Mutating a minibinder against an Adhaeribacter DUF4142 protein

The target was a DUF4142 domain-containing protein from Adhaeribacter, possibly a single domain of it. Its site was helical, mixing charged and nonpolar side chains. All structures and binding outcomes here were computed, not measured.

Target sequence: MKNIQVKWWLLLLLIISTTVSSCEKEDSGNAGRLTETDFMVAAANSDLFEIQTGQIASGKGTLSEVREFAQHLVMDHTTSSNELRILANQKKITLPDSLTEDNRAIRMRLSGQSGVAFDKDFIEVQITAHDEAISLYEQATREIQDPDIRNFATKTLPILQGHRDHAVMVKSKIDSF

Starting binder, 78 residues: QDEEDREIFHFGFEVWREWRDANGGTAPLVNNPEAWDAFLDDLKARLAERGVSDEKAEKMLAIMRKVRENQQESLRRQ

The site took in target residues Ser64, Glu65, Glu68 and much of Arg164 to Ser176, which the binder met with helices 1 and 4. Each mutant was made from and compared with the reference, the best design so far.

Following the introduction of asparagine in place of His10, tyrosine in place of Trp36 and phenylalanine in place of Gln71, the binder was predicted to bind more tightly. Asn10 kept the hydrogen bond to target Glu68, and position 36 stayed off the interface. Phe71, on helix 4, gave up a hydrogen bond to target Asp165 but lay against both it and Val168, while binder Val67 lost a backbone hydrogen bond to Ser172. Nonpolar coverage may have helped, though no mutation was tested alone. This mutant became the reference.

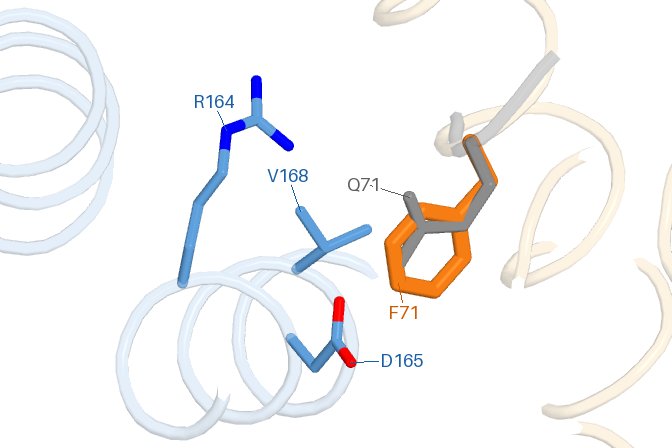
Phenylalanine in place of Gln71 near target Arg164, Asp165 and Val168, with the old side chain gray, the new one orange and target residues blue. Dashes in these pictures mark polar contacts in a single prediction; the text goes by what most predictions agree on, which may be fewer bonds.

At a quick pass, arginine in place of Asp5, glycine in place of Arg6 and tryptophan in place of Ile63 seemed to hurt predicted binding badly. Arg5 formed a salt bridge with target Glu65 but sat near the like-charged Lys173, and Gly6 traded the Glu68 salt bridge for a backbone hydrogen bond to Ser64. Trp63 and binder residues 66 and 67 all lost contact with target Ser172, suggesting that the bulky ring pushed helix 4 away.

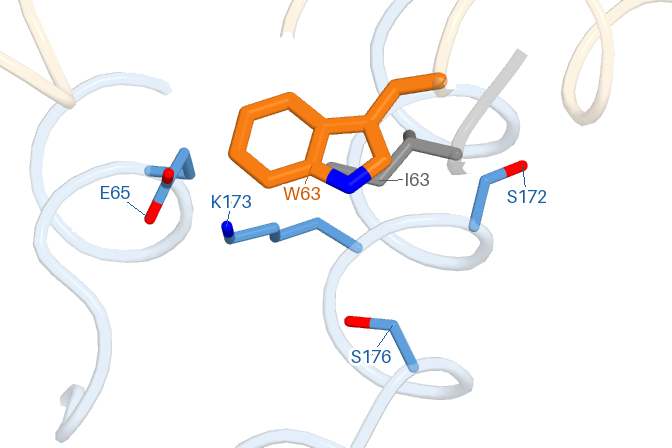
Tryptophan in place of Ile63, with target Ser172, Lys173 and Ser176.

When we introduced asparagine in place of Arg6, lysine in place of Phe9 and valine in place of Phe13, the prediction was far looser binding. The mutant could not be placed reliably. In the reference, Phe9 covered target Glu65, Met169, Val170 and Lys173, and Phe13 covered Asp165, His166 and Met169. Replacing these helix 1 rings with a charge and a small side chain probably dismantled a hydrophobic core.

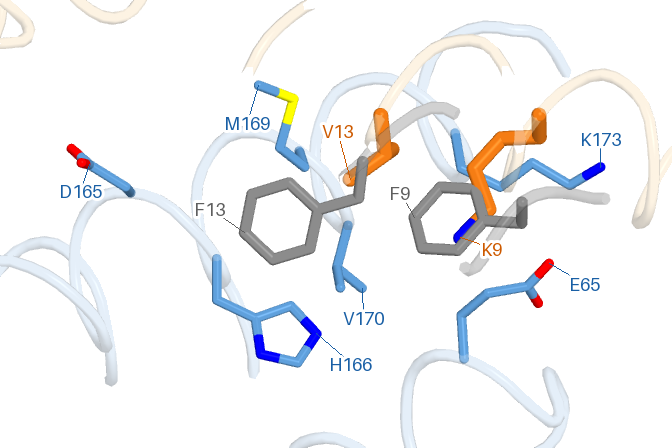
Lysine in place of Phe9 and valine in place of Phe13, with target His166, Met169 and Val170.

The predicted affinity conferred by glutamate in place of Asp5, phenylalanine in place of Arg6 and leucine in place of Phe9 trailed far behind that of the reference. No dependable binding mode emerged. Phe6 could not pair with target Glu68, and leucine, though nonpolar, may have been a poor substitute for a broad ring.

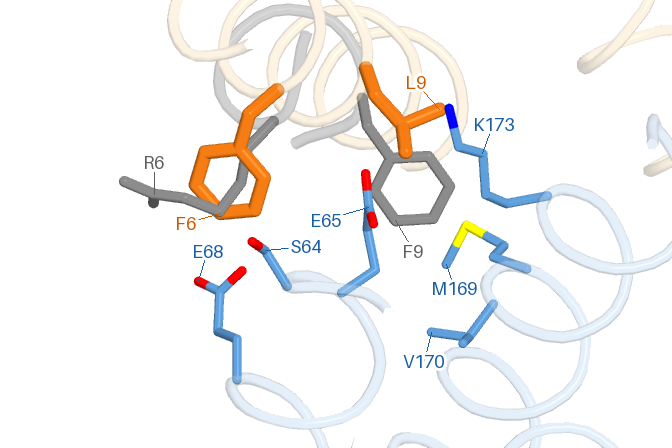
Leucine in place of Phe9 and phenylalanine in place of Arg6, with target Glu65, Glu68 and Met169.

The mutant with tyrosine in place of Arg6, valine in place of Phe9 and valine in place of Ile63 probably bound much worse, by prediction. Its position on the target was uncertain. It had shed the charge facing Glu68 and shortened side chains facing Lys173, and the cost of each could not be separated.

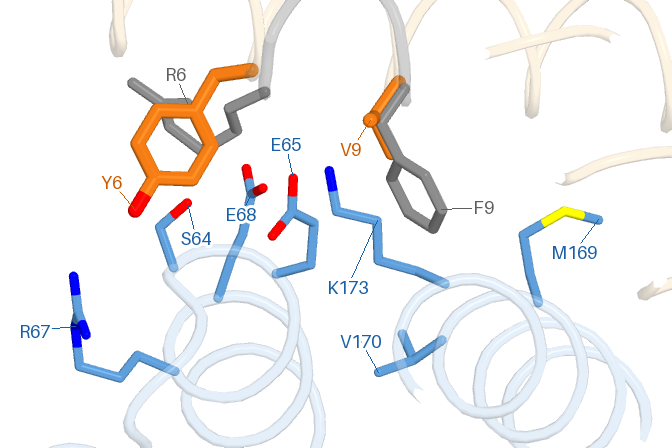
Valine in place of Phe9 and tyrosine in place of Arg6, overlaid on the earlier design's pose, with target Glu65, Glu68 and Met169.

Isoleucine in place of Arg6, valine in place of Ile63 and leucine in place of Gln78 amounted to a predicted regression from the reference. Val63 still touched target Ser172 and Lys173, and the tail residue 78 lost only glancing contacts. Ile6 lay against Ser64 and Glu68 without a salt bridge, a plausible source of the decline.

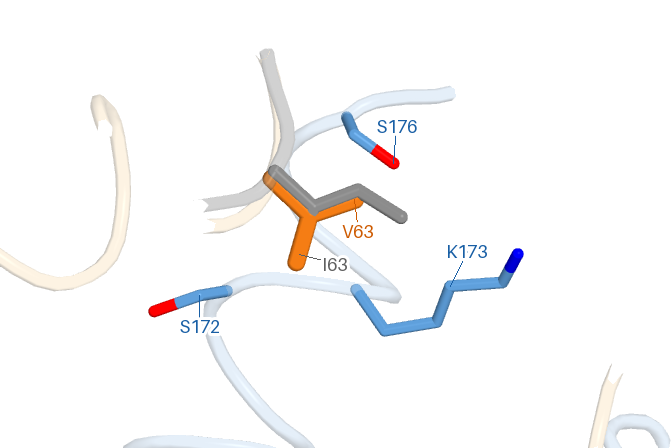
Valine in place of Ile63, with target Ser172, Lys173 and Ser176.

With valine in place of Met64, valine in place of Phe71 and aspartate in place of Gln78, the binder was expected to bind less tightly. Val64 no longer reached target Met169, Val71 only grazed Val168, and Asp78 made no lasting contact. Binder Val67 regained its hydrogen bond to Ser172, but the shorter side chains apparently left too much surface uncovered.

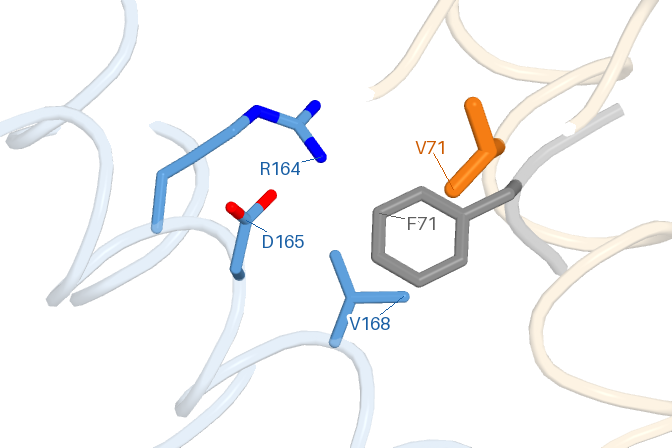
Valine in place of Phe71, with target Arg164, Asp165 and Val168.

On a quick look, leucine in place of Ile63, serine in place of Lys66 and glutamine in place of Asn70 seemed to damage predicted binding severely. No trustworthy pose was found. The original helix 4 residues had lined target Lys171 to Asp175, with Asn70 hydrogen bonding to Ser172 and Asp175. Serine may have been too short to replace lysine against Asp175.

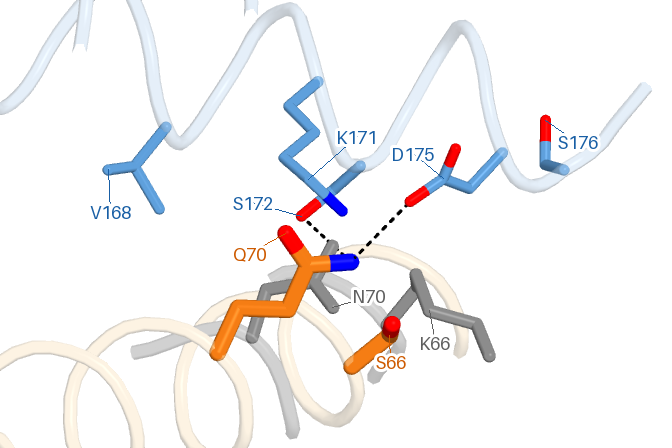
Glutamine in place of Asn70 and serine in place of Lys66, with target Lys171, Ser172 and Asp175.

Introducing alanine in place of Pro28, histidine in place of Lys66 and leucine in place of Asn70 gave tighter predicted binding. Position 28 stayed clear of the target. Leu70 surrendered the asparagine's hydrogen bonds and settled against target Val168, Lys171 and Ser172, while His66 added a hydrogen bond to Asp175. Binder Ile63 gained a backbone hydrogen bond to Ser172 as Val67 lost touch with it. The pair plausibly divided the work, leucine covering carbon surface and histidine satisfying the carboxylate. This mutant became the reference.

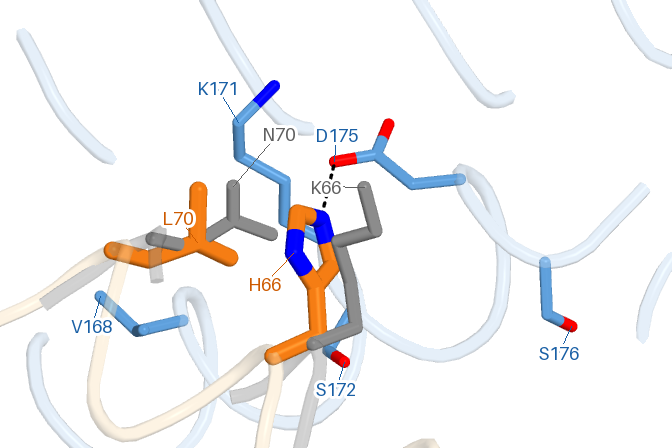
Leucine in place of Asn70 and histidine in place of Lys66, with target Val168, Lys171, Ser172 and Asp175.

The computed affinity with proline in place of Gln1, leucine in place of Ile63 and leucine in place of Phe71 fell short of the reference's. Pro1 was away from the target, and Leu63 preserved the isoleucine's contacts. Leu71 held target Val168 but not Asp165, perhaps a matter of reach, although binder Arg6 and Thr26 gained contact with Glu68 and Asp165 respectively.

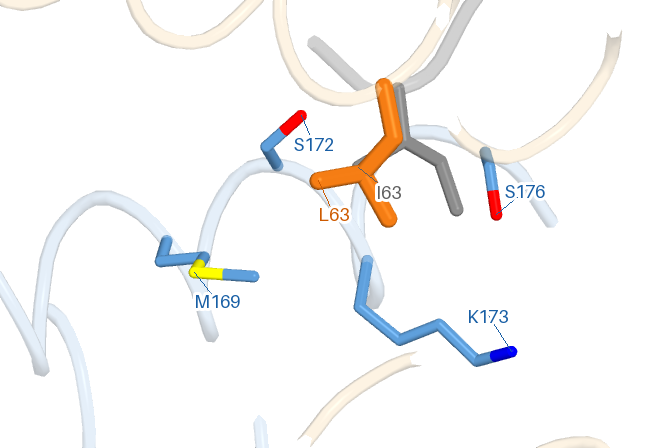
Leucine in place of Ile63, with target Met169, Ser172 and Lys173.

The mutant carrying tyrosine in place of Gln1, threonine in place of Ile63 and tryptophan in place of Ser74 was modelled as probably a far poorer binder. Tyr1 brushed target Ser64. Thr63 kept the backbone hydrogen bond but no longer nestled against Ser172 and Lys173. Trp74 exchanged a hydrogen bond to Arg164 for contact with Ile127, Arg164 and Lys171, which seemingly did not repay the losses.

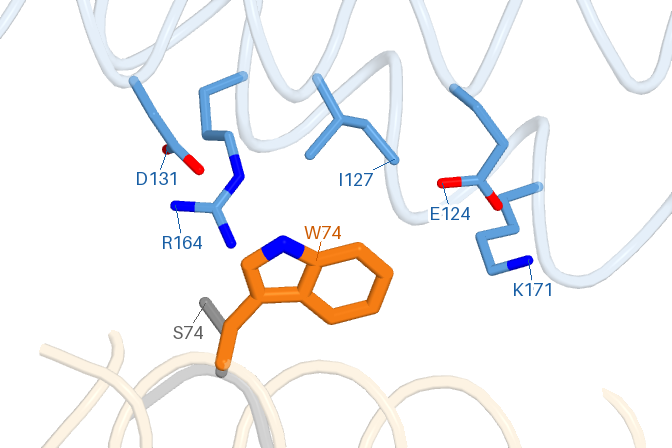
Tryptophan in place of Ser74, with target Ile127, Arg164 and Lys171.

Tyrosine in place of Phe9, isoleucine in place of Trp16 and valine in place of Gln78 marked a steep predicted regression. The complex could not be modelled with confidence. Gln78 had been free of the target, whereas Trp16 had covered Asp165 and Met169. Losing that ring, or burying a hydroxyl at position 9, could have disturbed the core.

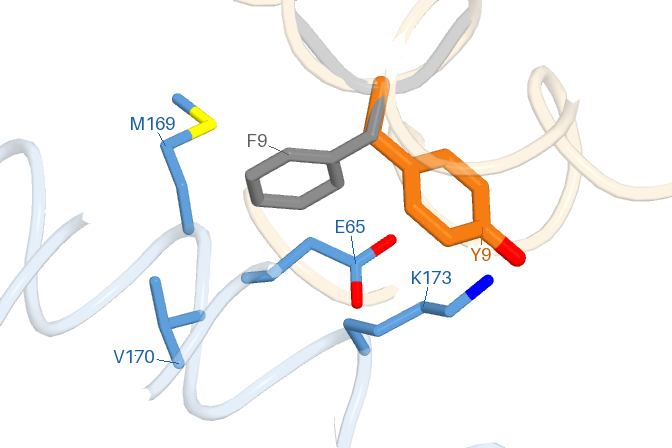
Tyrosine in place of Phe9, overlaid on the earlier design's pose, with target Glu65, Met169, Val170 and Lys173.

After we put tyrosine in place of Trp19, phenylalanine in place of Tyr36 and arginine in place of His66, the binder was predicted to hold less tightly. Positions 19 and 36 remained outside the interface. Arg66 made a salt bridge with target Asp175 but lost histidine's close fit against it. The contacts did not clearly explain the decline, which might also have arisen within the binder's fold.

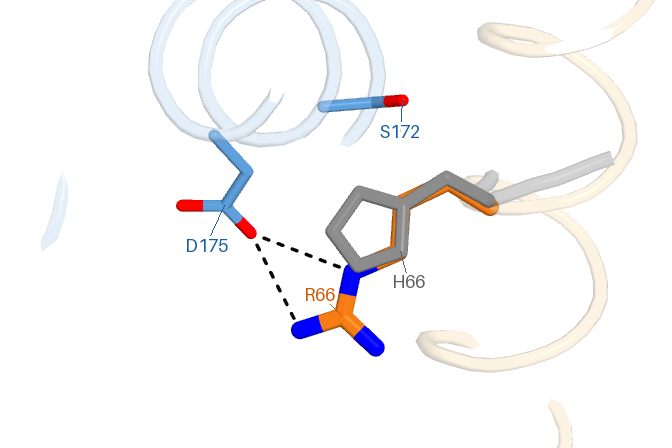
Arginine in place of His66, with target Ser172 and Asp175.

At first pass, lysine in place of Arg6, methionine in place of Phe71 and serine in place of Arg77 seemed neutral for predicted binding. Lys6 kept the salt bridge to target Glu68, Met71 spanned Asp165 and Val168, and position 77 touched nothing consistently. Charge and reach apparently mattered more than exact identity. The reference was retained.

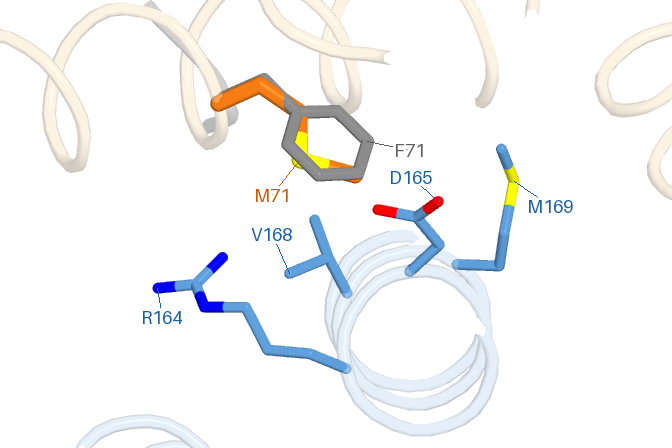
Methionine in place of Phe71, with target Asp165 and Val168.

When we introduced alanine in place of Phe9, methionine in place of Phe13 and arginine in place of Ile63, we saw much looser predicted binding. Ala9 fell out of contact, Met13 lost target Asp165, and binder Asn10 lost its hydrogen bond to Glu68. New hydrogen bonds from Arg63 to the target's Met169 backbone and from Gln78 to Asp131 apparently could not offset the depleted core.

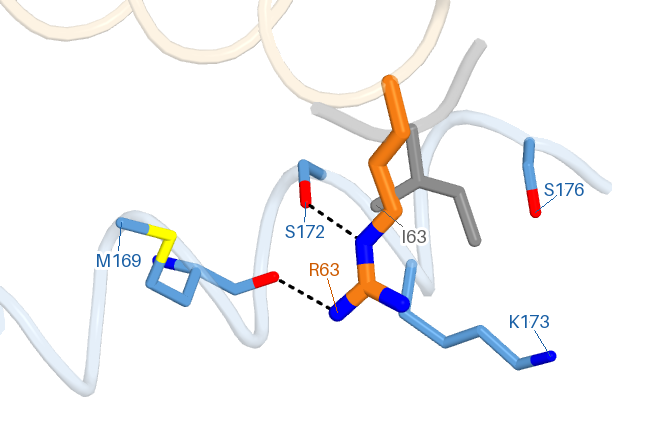
Arginine in place of Ile63, with target Met169, Ser172 and Lys173.

The best design carried Asn10, Ala28, Tyr36, His66, Leu70 and Phe71. It was predicted to bind better than the start, with a confidently modelled interface.

Final binder: QDEEDREIFNFGFEVWREWRDANGGTAALVNNPEAYDAFLDDLKARLAERGVSDEKAEKMLAIMRHVRELFQESLRRQ

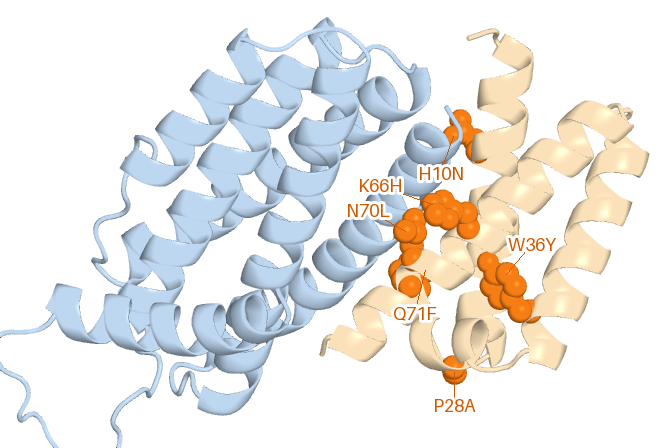
The final complex, with the target pale blue, the binder pale orange and side chains differing from the start as orange spheres.

The predictions favored a nonpolar enclosure of target Met169 by binder Phe9, Phe13, Trp16, Met64 and Val67. Beside it, they favored Ile63 against Ser172 and Lys173, Leu70 over Val168, and phenylalanine or methionine at 71. Around the rim, the preferred pairings were arginine or lysine at 6 and Asn10 with target Glu68, Arg20 with Asp165, His66 with Asp175, and Ser74 with Arg164. Since mutations came in groups, individual preferences remained inferences. The predictions argued against replacing the helix 1 rings at the interface, removing the positive charge at 6, shortening 64 or 71, and placing bulky or polar side chains at 63.